The site on this response regulatory domain-containing protein from Methylobacteriaceae posed a mixed chemical problem. A binder had to cover a nonpolar patch at the end of a helix while accommodating the exposed backbone groups and charged side chains around it. All structures and binding effects described here were computed rather than measured, and should be read as predictions.

Target sequence: MDTLHTEPHVALIVEDEQYVRELAGALLEETELDVVEVETAEAALAYLKEQGGEVAMMFVDVRLPGEMDGVQLAKAACTLWPTMRIVLTSGDPDAASDDLPDCVTFMPKPWRGLDLLVQAERAIRDPQPPVT

Starting nanobody (VHH), 119 residues: EVQLVESGGGLVQPGGSLTLSCAASGFTFSNLVMAWYRQAPGKKRELVAGIDTGGITVYMDSVKGRFTISRDNAKNSVYLQMNSLRAEDTAVYYCAAVRLSSRSSKAYWGQGTLVTVSS

Modelled complex:
């Protein structure tokens, strides 16, 4: 049993609704990932600036308070931390654009806990996601 | 739309310095996330440094302390100051941009500028 990490080990949750944030957090805490929760895109970027190399996946809601929404966050993060896997979730069909970056997996609402756990497993087992 | 032109590459000795420039046109520069990527022969393209619209910078570990990314919105340009260059920094360096104000995920790439670090 190895408790030391030589690979990225954080799941970053970006969600302003407490219920959804706590549900996603509880699910991801059942994985090997260490959960970090923030409520805005700006807080996520501040965290990523200091700790982005440790983040295996980011789970982000499109609708966020502040000036930056989840799509904008995902685009910036895909550019600035290209090895991180990003799961983008929304109930808005316009957010399900064919133009999402390759690093982003779209998870439409309502999502199931199993769907999130599958994405966590991919982040754990494939530490070098495609860049192209 | 967005067009990117890199310059400043060349041949340099180990321990030397270069400044790469990337001029952007075709969109409001202050709304672009800018990054430098590099690709050595036979390797995947990798992020070197990036700067977001608000000035947050990121660096790959091997270049921290040696490279500095900056932006000049008045000149629509991003720069990469490269100091203490090593042979492993030899690569084609690409400027990349993403428009945050668009729903499109398209990344824009320059044609690249070659940096060779050799004795």
């Amino acid at each position: 049993m190895d408790t030391l990490h030589t690979e990225p080990h954080v799941a970053l949750i970006v969600e302003d609704e407490q219920y959804v944030r706590e549900l996603a957090g509880a699910l991801l805490e059942e994985t090997e990932l260490d959960v970090v929760e923030v409520e805005t895109a700006e807080a996520a970027l501040a965290y990523l600036k200091e700790q982005g190399g440790e983040v295996a996946m980011m789970f982000v809601d499109v609708r966020l308070p502040g000036e930056m929404d989840g799509v904008q966050l995902a685009k910036a993060a895909c550019t600035l931390w290209p090895t991180m896997r990003i799961v983008l979730t929304s109930g808005d069909p316009d957010a399900a654009s064919d133009d999402l970056p390759d690093c982003v997996t779209f998870m439409p609402k309502p999502w199931r806990g199993l769907d999130l756990l599958v994405q966590a497993e991919r982040a754990i087992r494939d530490p070098q996601p495609p860049v192209t | 739309e967005v067009q990117l032109v890199e310059s400043g590459g060349g041949l340099v000795q180990p321990g030397g310095s270069l400044t790469l420039s990337c001029a952007a046109s075709g969109f409001t520069f202050s709304n672009l996330v800018m990054a430098w990527y590099r690709q050595a022969p036979g390797k995947k393209r990798e992020l070197v440094a990036g700067i977001d619209t608000g000035g947050i910078t990121v660096y790959m570990d091997s270049v921290k302390g040696r490279f500095t990314i900056s932006r000049d919105n008045a000149k629509n340009s991003v720069y990469l100051q490269m100091n203490s260059l090593r042979a492993e920094d030899t690569a084609v360096y690409y400027c990349a941009a993403v428009r945050l104000s668009s729903r499109s995920s398209k990344a824009y790439w320059g044609q690249g500028t070659l940096v060779t670090v050799s004795s």

Numbering runs sequentially along each chain and follows no antibody scheme. At the start, binder V33 in CDR1 rested against target A76, T79 and L80, while framework Y37 and L47 met the target's T79 to P82 stretch. CDR2 reached target L45, K49, L80 and W81, and CDR3 spanned target Q72, K75 and the loop from D94 to P101. Each mutant was built on the best design so far, called the working design, and compared with it.

The first mutant tried was V58N/S105D, and binding to the target rose, per the model. In CDR2, valine 58 had only leaned against target L80 and W81. Asparagine kept that packing and added hydrogen bonds to W81 and the L80 backbone. In CDR3, aspartate 105 stayed against target D99, L100 and P101 but lost serine's hydrogen bonds there, and binder R103 lost its bond to the target D94 backbone. The new amide bonds plausibly outweighed these losses, though neither edit was tested alone. Both were carried forward.

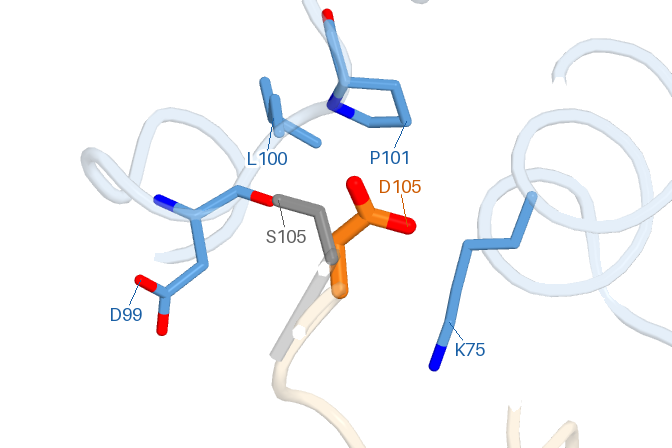
S105D is shown near target K75, D99, L100 and P101, with the old side chain gray, the new one orange and target residues blue. In every panel, a dashed line is a polar contact in that particular model; only those that persist from model to model count as bonds in the text.

Put simply, V98Q/D105S was predicted to make the binder stick more tightly. Glutamine 98 in CDR3 lay against target K75, as valine had. The restored serine 105 touched target D99, L100 and P101 without recovering its hydrogen bonds, and binder Y37 regained contact with target P82. Removing a negative charge beside target D99 may have helped, as may placing a polar amide beside a lysine. The pair entered the working design together.

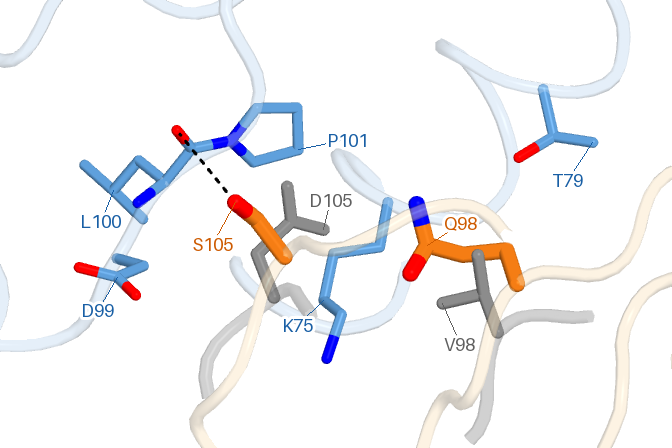
V98Q/D105S is shown with target K75, T79, D99, L100 and P101.

Binding was evaluated for V33H, which hurt it badly in the prediction. The CDR1 valine had nestled among target A76, T79 and L80, whereas histidine yielded no reliable bound structure. A larger, more polar ring probably fitted poorly in that small, mostly nonpolar space. Valine stayed.

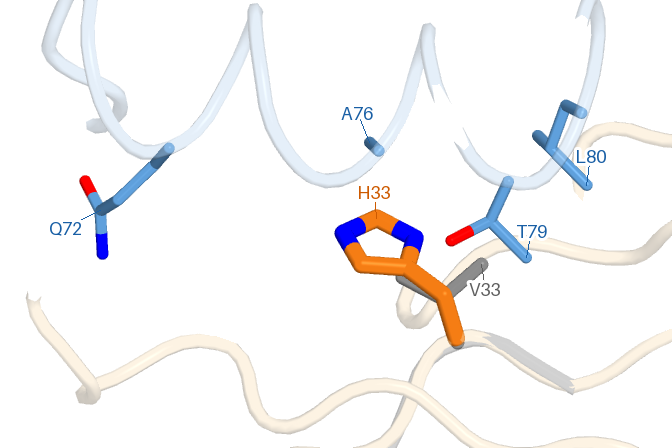
V33H is overlaid on the working design's pose beside target Q72, A76, T79 and L80.

With L100F, modeled binding dropped sharply. Binder L100 in CDR3 had lain along target Q72, K75 and A76, and the mutant could not be placed with confidence. Since phenylalanine is also hydrophobic, its size and rigid, flat shape were the likelier problem. The edit was dropped.

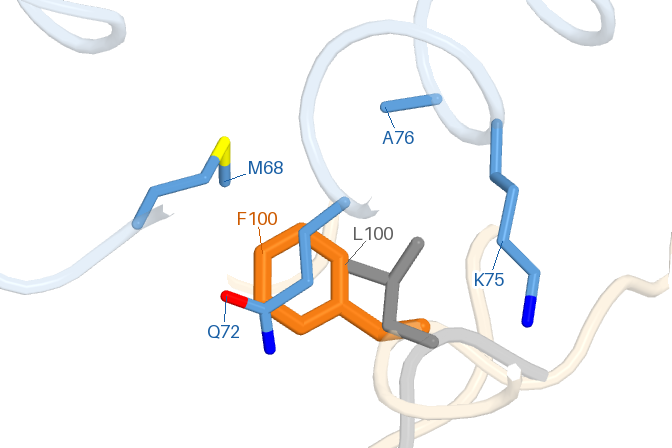
L100F is overlaid on the working design's pose beside target M68, Q72, K75 and A76.

S105P was predicted to make the binder stick less tightly. Proline kept serine's contacts with target L100 and P101 but lost target D99, which binder R103 now touched. Proline removes a backbone NH and restricts the chain, so it may have bent CDR3 unfavorably. Serine was retained.

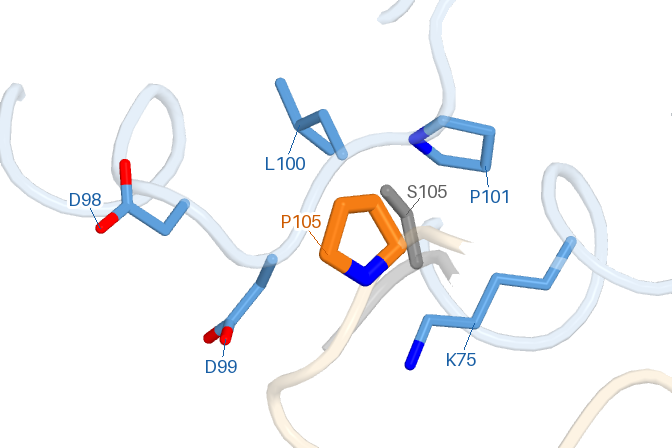
S105P is shown with target K75, D98, D99, L100 and P101.

Evaluation of R99D showed that it helped predicted binding. Both residues used their backbone to hydrogen-bond to target K75, and binder L100 lost contact with target A76, so the contacts did not explain the gain. One reading was electrostatic: replacing a positive charge with a negative one could suit a CDR3 gathered around a lysine, even without a salt bridge. R99D joined the working design.

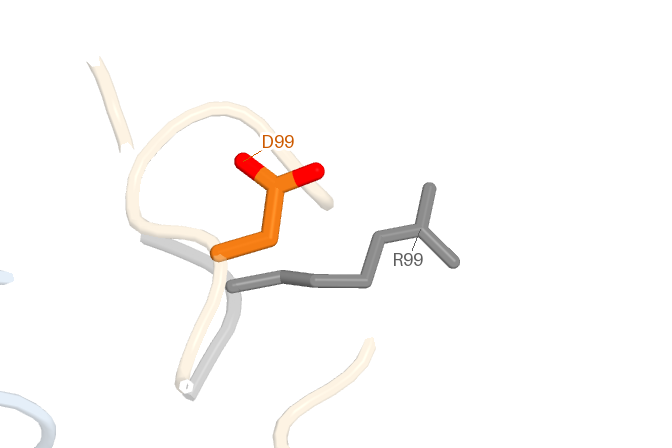
R99D is shown with no target residue close enough to be drawn.

L100H was tried next, and binding fell steeply, per the model. The binder's leucine had packed against target Q72 and K75, with a backbone hydrogen bond to Q72. Histidine left no trustworthy complex to inspect. Together with the phenylalanine result, this suggested that the helix surface suited a flexible aliphatic chain better than a ring. Leucine remained.

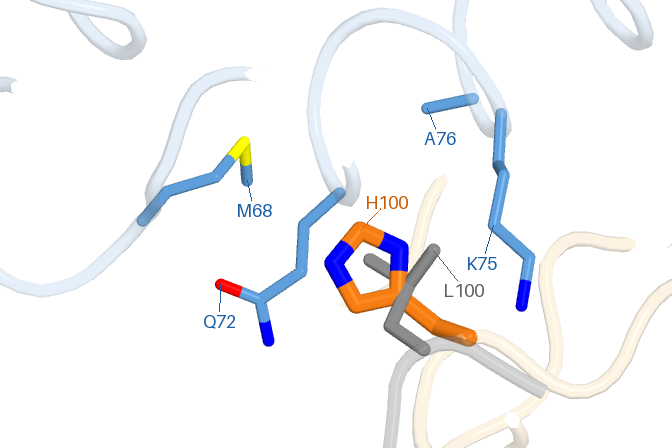
L100H is shown with target M68, Q72, K75 and A76.

N58L/S102R made the predicted grip much looser. Leucine 58 lay against target L80 and W81 but could not make asparagine's hydrogen bonds to them. In CDR3, arginine 102 kept serine's backbone bond to target K75. The lost amide bonds were the visible suspect, although added positive charge near that lysine could also have contributed. Neither edit was kept.

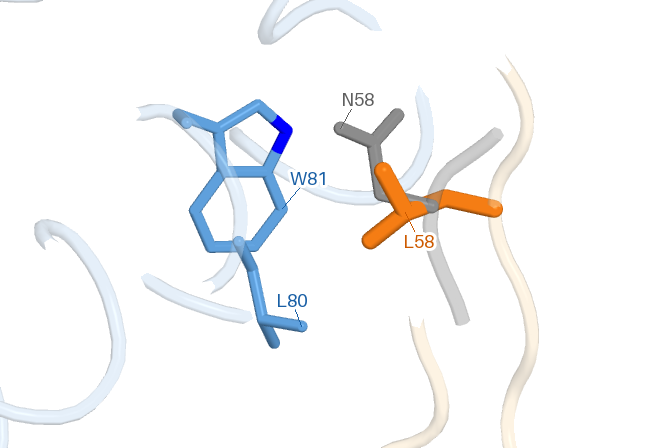
N58L is shown with target L80 and W81.

Binding was computed for G50T/T57V, which hurt it severely. In CDR2, glycine 50 had only grazed target L80, and threonine 57 had scarcely reached target K49. The mutant had no dependable bound arrangement. Glycine may have been leaving room for the target's leucine, but the effect of T57V could not be separated. Both edits were set aside.

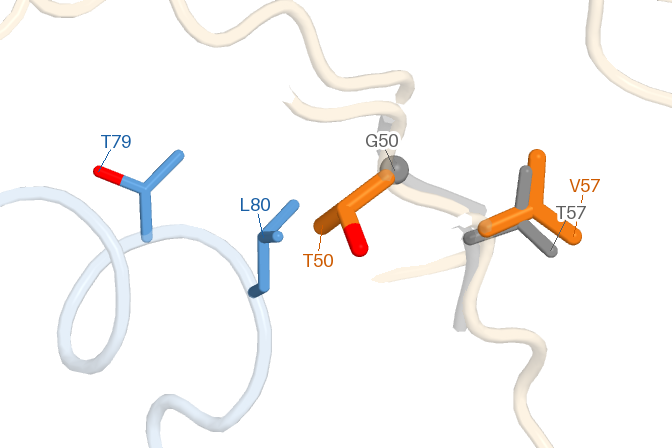
G50T/T57V is overlaid on the working design's pose beside target T79 and L80.

When V33M/R103Q was tried, modeled binding dropped far below that of the working design. Valine 33 had fitted against target A76, T79 and L80, while arginine 103 in CDR3 had only brushed target S97. The mutant's placement was too uncertain to give new contacts. Crowding by the longer methionine seemed the likelier cause, though unproven, and the pair was discarded.

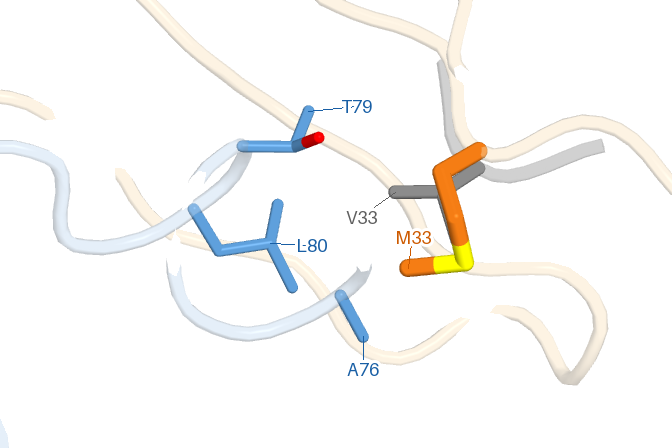
V33M is shown with target A76, T79 and L80.

In short, M34I/D99L was expected to make the binder hold less tightly. Position 34 in CDR1 remained at the fringe of target L80, and binder position 99 kept its backbone bond to target K75. Framework L47, however, lost its packing against target L80. Either that shift or the loss of aspartate's charge could have accounted for the decline. The working design was unchanged.

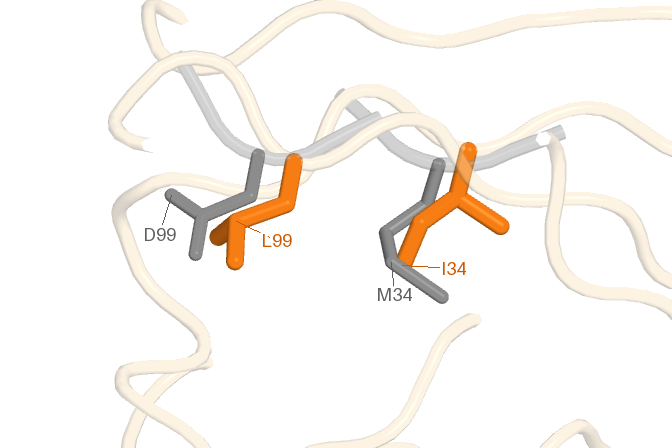
M34I/D99L is shown with no target residue near enough to be drawn.

Binding was evaluated for N58M/S105H, which greatly weakened it in the model. Methionine 58, like leucine, touched target L80 and W81 without asparagine's hydrogen bonds. Histidine 105 kept serine's contacts with target D99, L100 and P101 and added one with K75. The extra packing apparently did not repay the lost bonds, or the ring was itself a burden. Neither edit went forward.

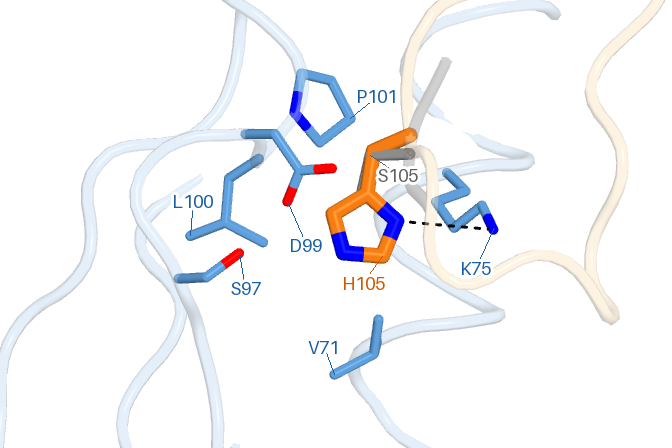
S105H is shown with target V71, K75, S97, D99, L100 and P101.

With V33Y/S104D, predicted binding fell heavily. Valine 33 had sat against target A76, T79 and L80, and the backbone of serine 104 in CDR3 had bonded to target K75. No credible complex emerged for the mutant. Tyrosine fitted the pattern of larger residues faring poorly at position 33, though aspartate may also have disturbed CDR3. Both were left out.

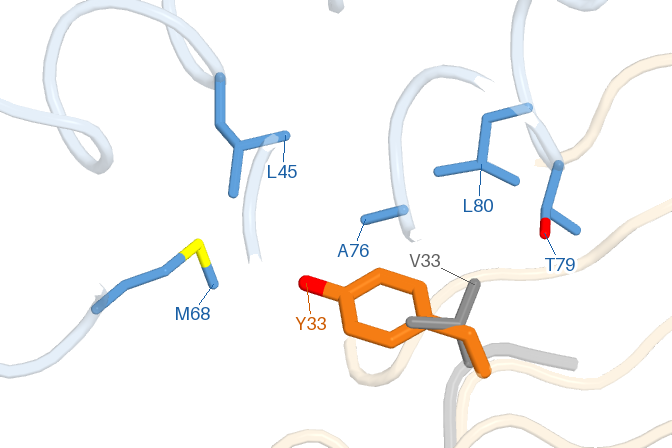
V33Y is shown with target L45, M68, A76, T79 and L80.

Put simply, N58W was predicted to make the binder stick far less tightly. Asparagine had hydrogen-bonded to target W81 and the L80 backbone, and with tryptophan the binding geometry became uncertain. This single edit showed that position 58 mattered in its own right, probably because a bulky indole could not reproduce the small amide's fit. Asparagine stayed.

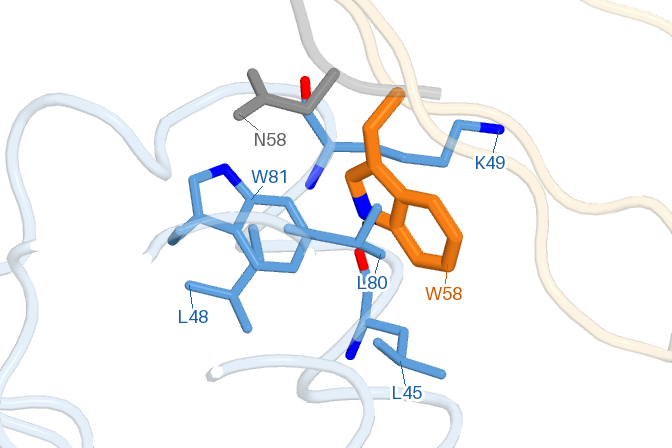
N58W is shown with target L45, L48, K49, L80 and W81.

Binding was assessed for G50W/R103Y, which hurt it badly in the prediction. The original residues had made only glancing contact, glycine with target L80 and arginine with target S97, and the mutant could not be reliably positioned. Tryptophan plausibly obstructed the target helix, although tyrosine's share was unknown. The pair was rejected.

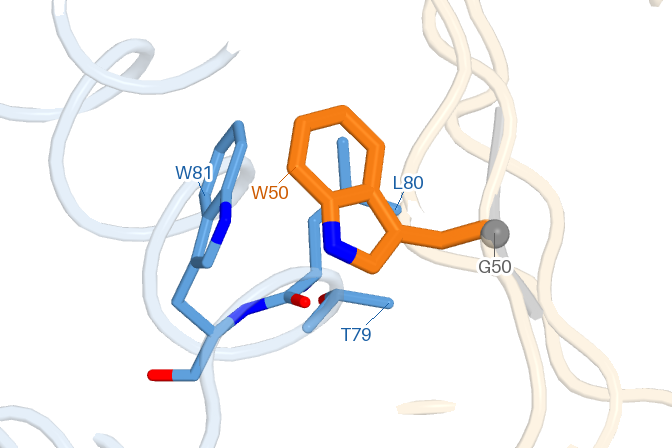
G50W is overlaid on the working design's pose beside target T79, L80 and W81.

L100Q/S105K was tried, and binding dropped sharply, per the model. Binder L100 had covered target Q72 and K75, while binder S105 had rested on the target's D99 to P101 segment. No new contacts could be assigned with confidence. Glutamine may have given up useful nonpolar packing, and lysine may have brought unwelcome bulk and charge near target K75. Neither was adopted.

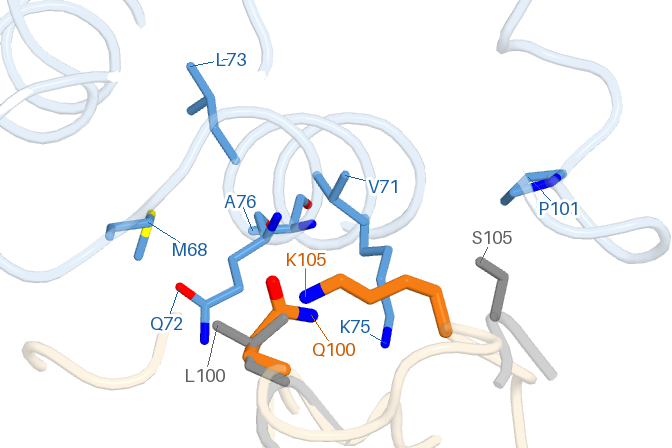
L100Q/S105K is overlaid on the working design's pose near target M68, Q72, K75, A76 and P101.

G50D/S105F left the binder with a much weaker predicted hold. Glycine 50 had skirted target L80 and serine 105 had met target D99, L100 and P101, but the mutant found no convincing placement. Burying a carboxylate beside a leucine would be costly, and phenylalanine could have crowded the target loop. The two possibilities could not be separated, and both edits were dropped.

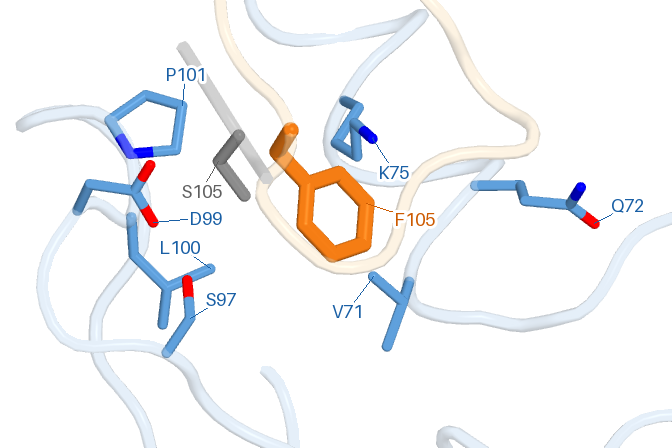
S105F is overlaid on the working design's pose near target K75, S97, D99, L100 and P101.

Binding was computed for G50L/S104D, which harmed it greatly. The complex was too uncertain to show what became of glycine's light contact with target L80 or serine's backbone bond to target K75. Polar, charged, aromatic and aliphatic replacements at position 50 had all accompanied large losses, suggesting a lack of room, although each came with a second edit. The working design stood.

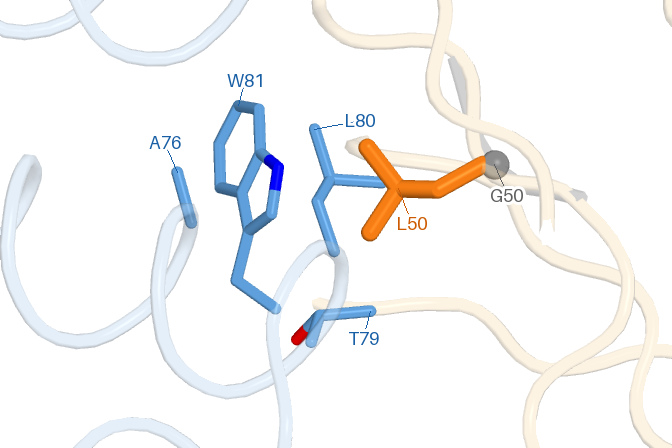
G50L is overlaid on the working design's pose beside target A76, T79, L80 and W81.

The best design overall carried V58N/V98Q/R99D, with serine restored at position 105. Its predicted binding was far better than that of the start, and its interface was modeled with confidence.

Final sequence: EVQLVESGGGLVQPGGSLTLSCAASGFTFSNLVMAWYRQAPGKKRELVAGIDTGGITNYMDSVKGRFTISRDNAKNSVYLQMNSLRAEDTAVYYCAAQDLSSRSSKAYWGQGTLVTVSS

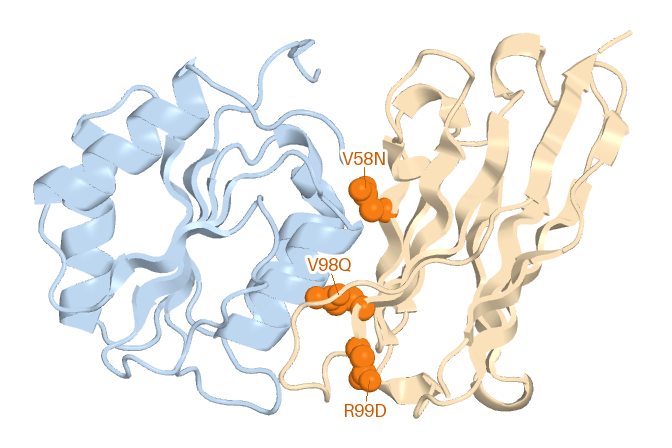
The whole final complex is shown with the target pale blue, the binder pale orange and the side chains that differ from the start as orange spheres.

At the end of the target helix, the predictions favored compact side chains. Binder V33 supplied a small hydrophobic contact with target A76, T79 and L80, binder N58 offered an amide to target W81 and the L80 backbone, and binder G50 probably provided clearance. Around them, binder Y37 bonded to the target T79 backbone, binder L47 covered target L80 and P82, and binder I56 met target L45 and K49. Framework Y37, K44 and W109 also touched the target's tail at V131 and T132. These surrounding positions were never varied, so their preferences remained unknown.

In CDR3, the favored design held target K75 through the backbones of binder D99, S102 and S104, with Q98 alongside. The predictions preferred aspartate to arginine at binder position 99, aliphatic leucine at 100 against target Q72 and K75, and small serine at 105 against the target loop. They argued most directly against histidine at 33, tryptophan at 58, aromatic rings at 100 and proline at 105. On the weaker evidence of paired edits, they also discouraged other large residues at 33 or 105, purely nonpolar residues at 58, aspartate at 104 and any side chain at 50.